Engineer: The target is a bacterial protein containing a polymerase beta nucleotidyltransferase domain, and the binder is a nanobody.

Target sequence: MTTEQQIVATFLPFAPEKIILFGSQAHGGNDEFSDIDLIIVYKTEKRFMDRLRDLYMAWNFSKAVDILAYTPDEFNMMIRENPFIQDAVANGKTLYARPH

Starting nanobody: QVQLQESGGGLVQAGGSLRLSCAASGRTDNIYMVGWFRQAPGKEREFVAAVNLFIGTTYNADSVKGRFTISRDNAKNTVSLQMNSLKPEDTAVYYCAARAVDEEKFTKSFYWGQGTQVTVSS

Folding the sequences together gives this model.
């Protein structure tokens, strides 16, 4: 199983709308703890930090990962307003998108 | 919003040990990752070790695997780096670093300590 397949399989139980791989594989970073940077978009009522806790608890591989977890509404706002997220989406790789 | 203070650096002979500590103060409840970087003279800063505070998983750079152990102290605001079998190549300024969630901006912030000198003599 490839790393990308492992990522999708790990987070699919959260019923994501979208999973995007970005960051260090596309851009170098000397202030990062992680080898893998992800945006995960899914419906949730949890606080931003509590989402991260849930998603990290599902991560069971030795590779370091860093996760940004947005609801669909938050993600739409971030891609309109946040240059870092705009860049991550433009230059990142969509690993999963929910069918219509 | 977060201040990090390193301690425990010093001069040690090759083969010896040191234990570095990093104390966090300020708004520490959103910190989820703490680690260590180092920078030798004339070199770029490099990752050494980190711990994910949610799940307890630790990560080490290959150059220090088996020799350095990162751990979280019982105080919960302190992270330590046990450095064994030290080599002259380990000589550097060691920086504590922390990654925290920014709930207001839906982003993350990265904080650095001031650094502590470790010198390993032959």
């Amino acid at each position: 199983m490839t790393t990308e397949q492992q990522i999708v399989a790990t987070f699919l139980p959260f019923a994501p709308e979208k999973i995007i791989l970005f960051g260090s594989q596309a851009h170098g970073g000397n202030d990062e703890f992680s080898d893998i940077d992800l945006i995960i978009v899914y419906k949730t009522e949890k606080r931003f930090m509590d989402r991260l806790r849930d998603l990290y608890m599902a991560w069971n591989f030795s590779k370091a990962v860093d996760i940004l977890a947005y609801t669909p509404d938050e993600f739409n706002m971030m891609i309109r307003e946040n240059p870092f997220i705009q860049d991550a989406v433009a230059n990142g790789k969509t690993l999963y998108a929910r069918p219509h | 919003q977060v201040q990090l203070q390193e301690s425990g650096g010093g001069l040690v002979q090759a083969g010896g040990s040191l234990r570095l500590s990093c104390a966090a103060s300020g708004r520490t409840d959103n910190i989820y990752m703490v680690g260590w970087f180092r920078q030798a003279p004339g070199k770029e800063r490099e990752f050494v070790a980190a711990v994910n505070l949610f799940i307890g998983t630790t990560y080490n750079a290959d150059s220090v695997k088996g020799r350095f152990t990162i751990s979280r102290d019982n105080a919960k605001n302190t992270v330590s780096l046990q450095m064994n079998s030290l080599k002259p190549e380990d000589t550097a300024v060691y920086y504590c670093a922390a990654r925290a969630v920014d709930e207001e901006k839906f982003t993350k912030s990265f904080y650095w300590g001031q650094g502590t000198q470790v010198t390993v003599s032959s």

Where is the site?

Analyst: It spans a largely hydrophobic helical stretch of the target from F48 to M57, strand residues D66, L68 and Y70, and an acidic loop carrying F33. Numbering runs sequentially along each chain, without an antibody scheme. Every structure and outcome here is a computed prediction, not a measurement.

Engineer: Each round starts from the template, the best design so far. Could you estimate whether F54->S in CDR2 strengthens, weakens or preserves binding?

Analyst: Weakens, by this estimate. The binder's F54 lies against target M49, L52, R53 and Y56, whereas serine reaches only R53. A small polar side chain probably leaves that greasy surface uncovered.

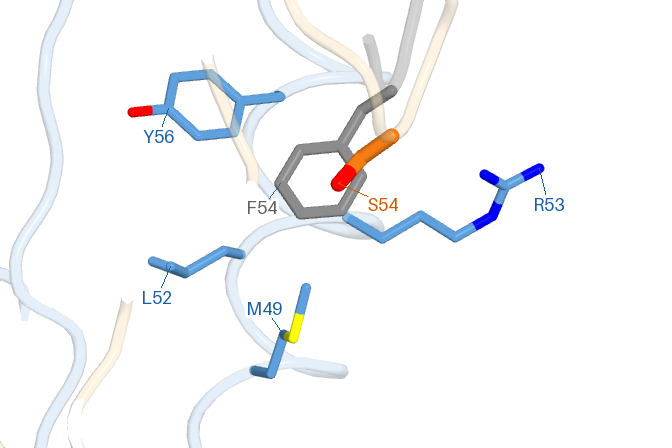
F54->S beside target M49, L52, R53 and Y56, with the old side chain gray, the new one orange and target residues blue. The close-ups each come from a single predicted structure, whose polar contacts are dashed; the discussion ignores those that don't recur across predictions.

Engineer: After D102->P and F110->R in CDR3, does the nanobody bind more or less avidly?

Analyst: Less avidly, the prediction suggests. R110 forms a salt bridge with target E32 and a hydrogen bond to the D31 backbone, but gives up the stacking against target F33. Proline loses a marginal touch on target F48 and may constrain the loop. Either substitution could be responsible.

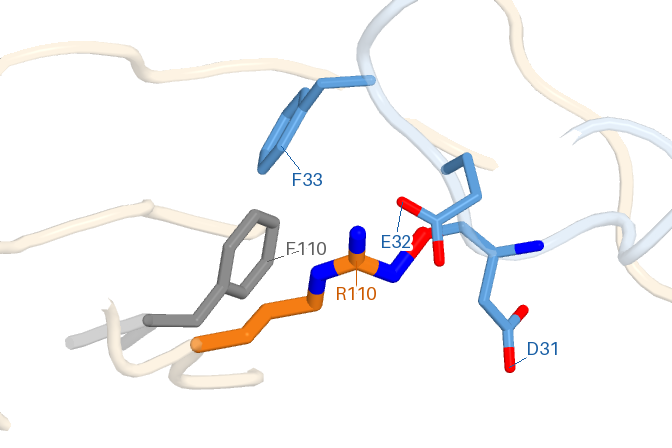
F110->R with target D31, E32 and F33.

Engineer: Tell me whether the T57->R variant, in CDR2, gains or loses affinity.

Analyst: Neither; predicted affinity is about unchanged. Threonine has no lasting contact, while arginine hydrogen-bonds to the backbone of target W59 and F61. Such bonds may barely repay the cost of displacing water and immobilizing a long side chain. The template stays.

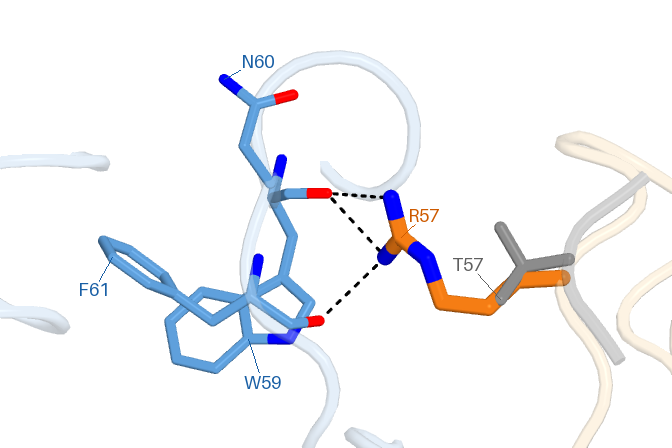
T57->R with target W59, N60 and F61.

Engineer: What is your estimate for R99->E with T107->I, both in CDR3?

Analyst: Binding is roughly preserved, by this estimate. That is surprising, because R99 forms salt bridges with target E32 and D66, and glutamate puts a like charge near D66. It still rests on target F33, and position 107 only grazes the target either way. The contacts don't explain the tolerance, and neither substitution is kept.

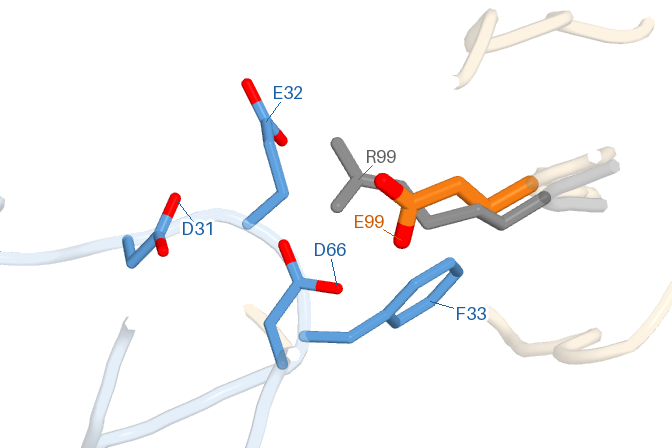
R99->E with target D31, E32, F33 and D66.

Engineer: After K108->M in CDR3, is binding more or less avid?

Analyst: Apparently neither; modelled binding looks much the same. Lysine makes a salt bridge with target D66 and a hydrogen bond to the I67 backbone. Methionine loses these, keeps L68 and adds target F48 and L52. Hydrophobic packing seems to offset the polar losses, and the template keeps K108.

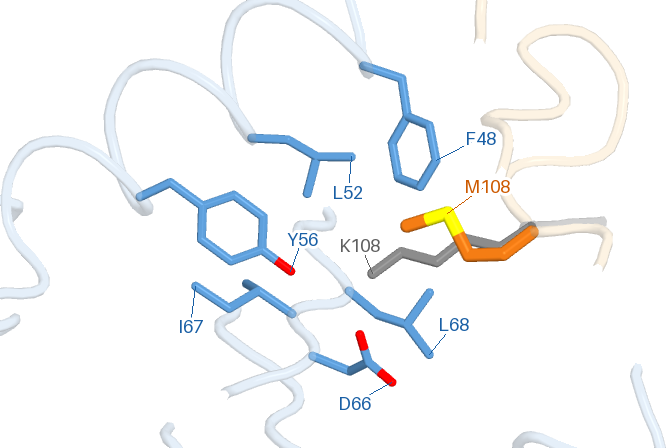
K108->M with target F48, L52, Y56, D66, I67 and L68.

Engineer: Does V34->F in CDR1 gain or lose affinity?

Analyst: Neither, as computed. Both side chains only brush target F33, so the added bulk finds little to grip. Elsewhere, binder F37 gains contact with target E32 while binder F106 loses target M77. The template is unchanged.

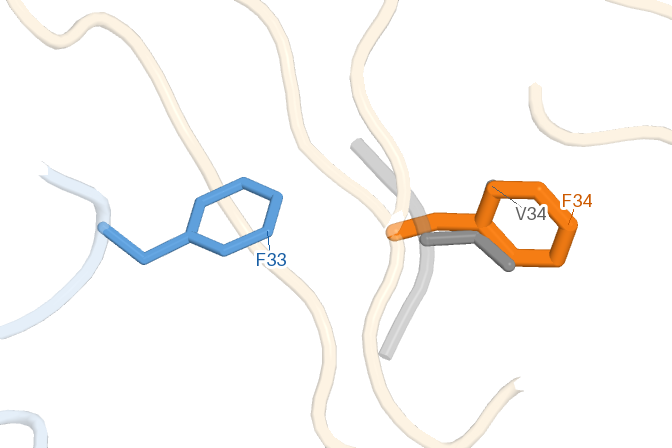
V34->F with target F33.

Engineer: Would you expect F106->L in CDR3 to strengthen, weaken or preserve binding?

Analyst: Strengthen, by this estimate. Phenylalanine touches target F48, Y70, E74 and M77. Leucine keeps F48, E74 and the backbone hydrogen bond to Y70, and binder F37 picks up target E32. The smaller hydrophobe may sit more comfortably, though the contacts alone don't show why. L106 enters the template.

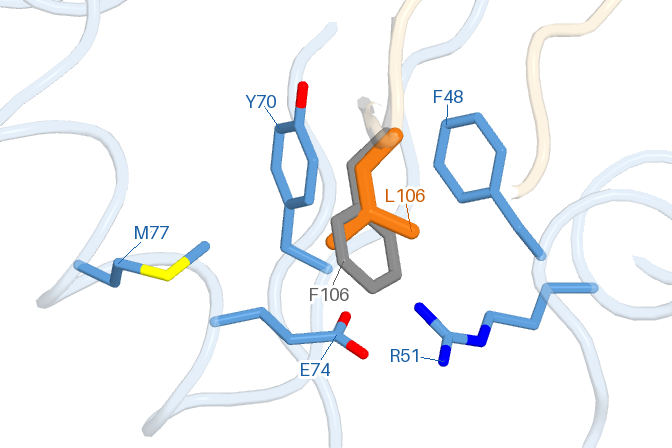
F106->L with target F48, R51, Y70, E74 and M77.

Engineer: With T57->R on this new template, is binding more or less avid?

Analyst: Neither, the prediction suggests. Unlike threonine, arginine reaches the target, bonding to the W59 backbone and leaning on N60, while binder N52 settles against target Y56. Again the added contacts bring no clear benefit, so T57 stays.

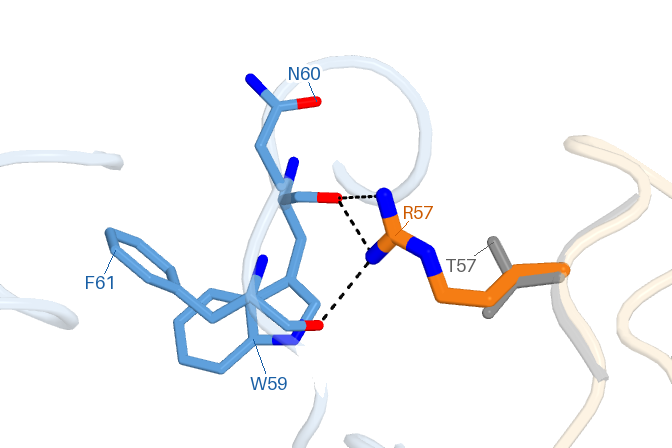
T57->R with target W59, N60 and F61.

Engineer: Tell me how affinity changes with Y32->E, M33->P and G35->Y in CDR1, plus R99->G.

Analyst: Predicted affinity falls. E32 still touches target Y56 but lacks the tyrosine's hydrogen bond to D66. P33 and G99 both lose target F33, and G99 also loses the D66 salt bridge. Binder Y35 does reach F33, yet stripping partners from both F33 and D66 plausibly costs more. No single substitution can be blamed.

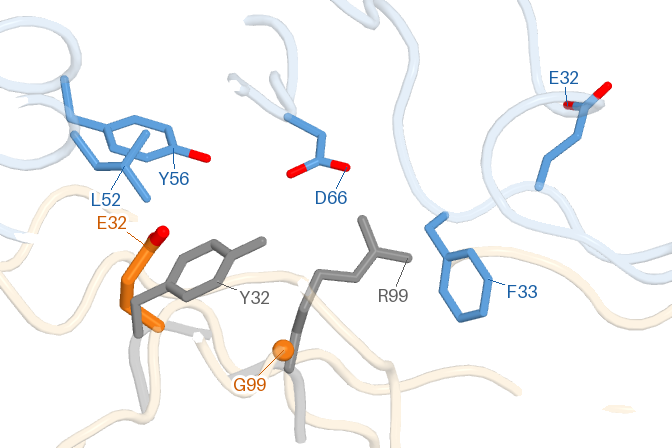
Y32->E and R99->G with target E32, F33, L52, Y56 and D66.

Engineer: What is your estimate for N30->S, M33->K, F54->L and R99->K together?

Analyst: They strengthen binding, by this estimate. Like methionine, K33 lies against target F33, but it adds Y56, a hydrogen bond to the V65 backbone and a salt bridge with D66. Lysine suits such a spot, with a greasy stem and a charged tip. L54 covers the same helical patch as phenylalanine and adds a backbone hydrogen bond to target R53. K99 keeps the D66 salt bridge, and position 30 stays peripheral. The credit belongs to the group, and all four join the template.

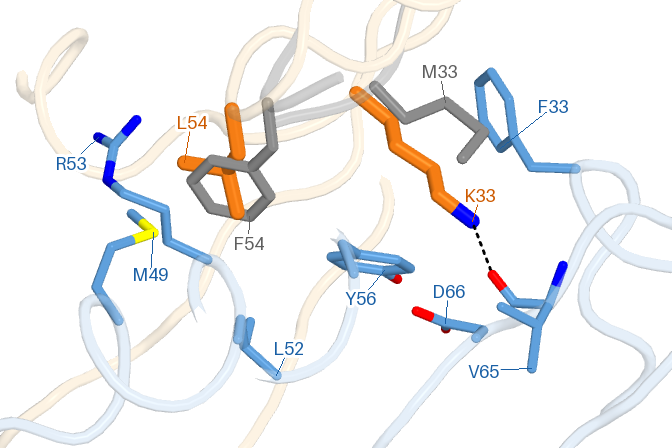
F54->L and M33->K with target F33, M49, L52, R53, Y56, V65 and D66.

Engineer: After N52->A, L54->F, K105->R and F110->I, does it bind more or less avidly?

Analyst: Apparently neither; computed binding is about level. F54 covers leucine's patch without the backbone bond, and I110 still meets target F33. Positions 52 and 105 hardly engage the target. Some packing on target L52 and Y56 slips, but hydrophobic swaps seem tolerable at 54 and 110 in this combination. None is kept.

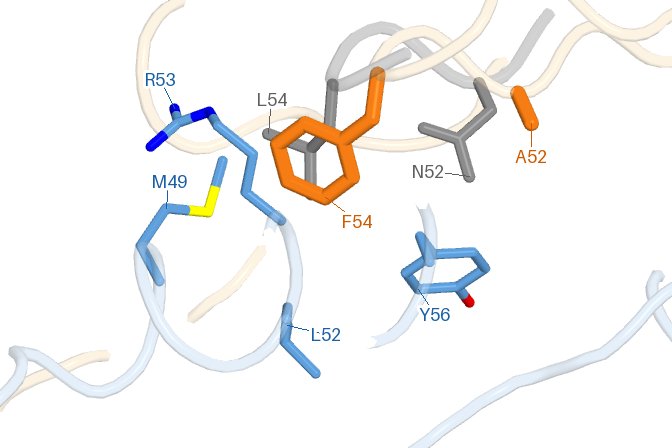
L54->F and N52->A with target M49, L52, R53 and Y56.

Engineer: Does the variant with D29->S, I31->L, Y32->W and F110->Y gain or lose affinity?

Analyst: It loses predicted affinity. W32 keeps target Y56 and touches D66, but loses L52 and the hydrogen bond to D66. Y110 leaves target F33, and binder K33 loses its hold on target Y56 and V65. Positions 29 and 31 merely skim target M49 throughout. The bulkier aromatics may unsettle their neighbours, though neither is tested alone.

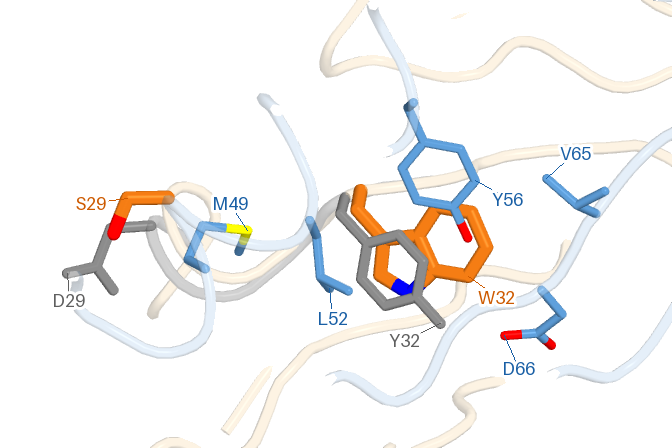
Y32->W and D29->S with target M49, L52, Y56, V65 and D66.

Engineer: Could you estimate the effect of L54->A, A98->V, D102->N and F110->S?

Analyst: Binding weakens, by this estimate. A54 holds only target R53, abandoning M49, L52 and Y56, and S110 lets go of target F33. Positions 98 and 102 remain marginal. Lost hydrophobic coverage is the likely cause, echoing F54->S, but here two positions shrink at once.

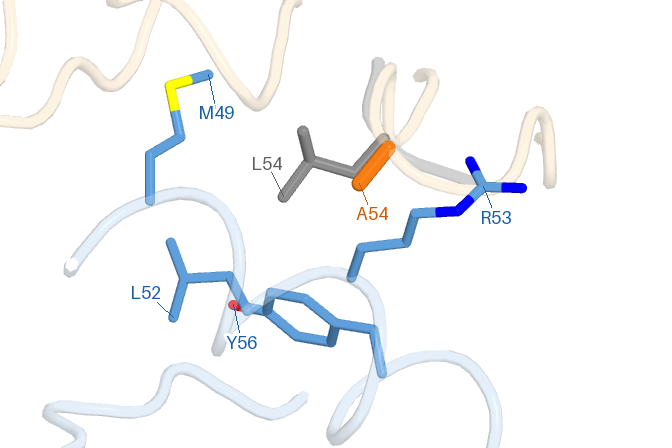
L54->A with target M49, L52, R53 and Y56.

Engineer: After E103->R, L106->S, K108->V and F110->I, all in CDR3, is binding more or less avid?

Analyst: Less avid, as modelled. E103 pairs with target R47 and accepts hydrogen bonds from the F48 and M49 backbone, where a helix begins and favors negative charge. Arginine does none of this. S106 keeps its backbone bond to target Y70 but loses leucine's packing. V108 gives up its polar contacts while touching target F48 and L68, and I110 scarcely reaches target F33. I suspect 103 and 106, although the effects are entangled.

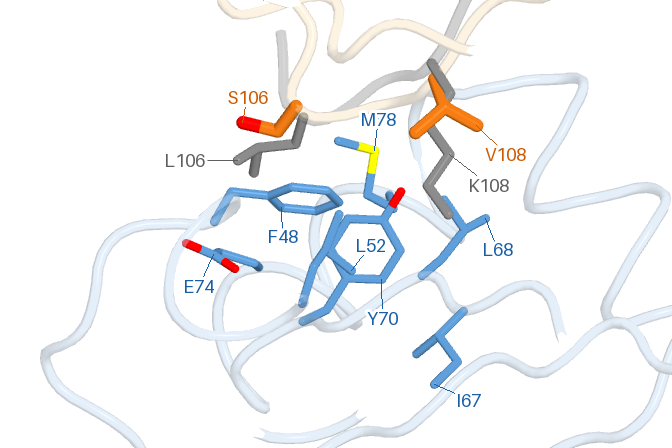
L106->S and K108->V with target F48, L52, I67, L68, Y70, E74 and M78.

Engineer: Tell me whether Y32->L, L54->S, A97->L and D102->F together gain or lose affinity.

Analyst: They lose a great deal of predicted affinity. No reliable bound arrangement emerges, so the new contacts are unknown. In the template, Y32 and L54 both cover target L52 and Y56, A97 adjoins target F33, and D102 grazes target F48. Disturbing both partners of the helix while enlarging 97 may be too much, but that is conjecture.

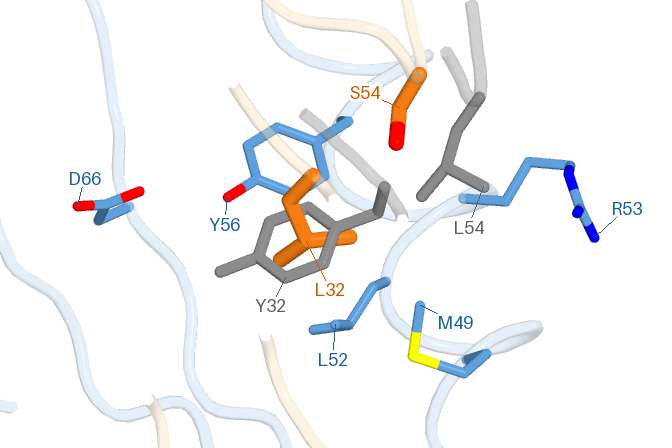
L54->S and Y32->L with target M49, L52, R53, Y56 and D66.

Engineer: What is your estimate for T57->R combined with K108->V?

Analyst: Binding strengthens, by this estimate. R57 lightly touches target W59, N60 and F61, which threonine doesn't hold. V108 keeps target L68 but drops the D66 salt bridge and I67 hydrogen bond. Binder K33 gains a hydrogen bond to target Y56, while binder Y32 and L54 lose theirs to D66 and R53. With K33 and K99 already beside D66, another lysine may be dispensable, but the contacts don't clearly explain the gain. T57->R alone is neutral on earlier templates and K108->V is never isolated, so the pair shares the credit. Both are kept.

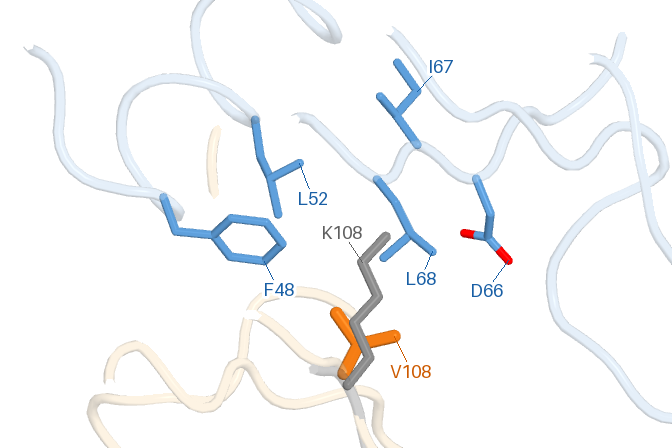
K108->V with target F48, L52, D66, I67 and L68.

Engineer: Which design comes out best overall?

Analyst: That last one, carrying N30->S, M33->K, F54->L, T57->R, R99->K, F106->L and K108->V. It is predicted to bind far better than the starting nanobody, with a confidently modelled interface.

Final sequence: QVQLQESGGGLVQAGGSLRLSCAASGRTDSIYKVGWFRQAPGKEREFVAAVNLLIGRTYNADSVKGRFTISRDNAKNTVSLQMNSLKPEDTAVYYCAAKAVDEEKLTVSFYWGQGTQVTVSS

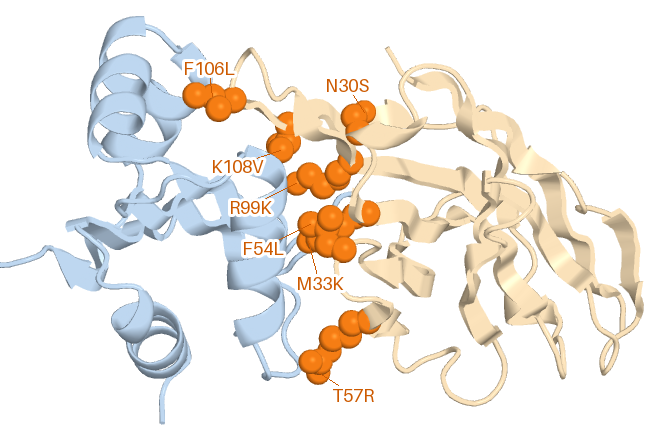
The whole final complex, with the target pale blue, the binder pale orange and side chains that differ from the start as orange spheres.

Engineer: So what does this target want from a binder?

Analyst: The predictions chiefly favor hydrophobic coverage of its helix and of its F33. On the helix, that means leucine or phenylalanine at binder position 54, supported by Y32, I55 and V101. Around target F33, it means binder F37, the stem of K33 and a hydrophobe at 110. Leucine is preferred to phenylalanine at 106, and 108 can be hydrophobic beside target L68.

The favored design also places lysines at 33 and 99 near target D66, and glutamate at 103 against the start of the helix. Extra polar contacts alone, as at 57, bring no clear predicted gain. The clearest thing to avoid is a small side chain at 54. Reversing the charge at 103, putting serine at 106, replacing Y32 or making 110 polar also looks unfavorable, though that evidence comes only from combined substitutions.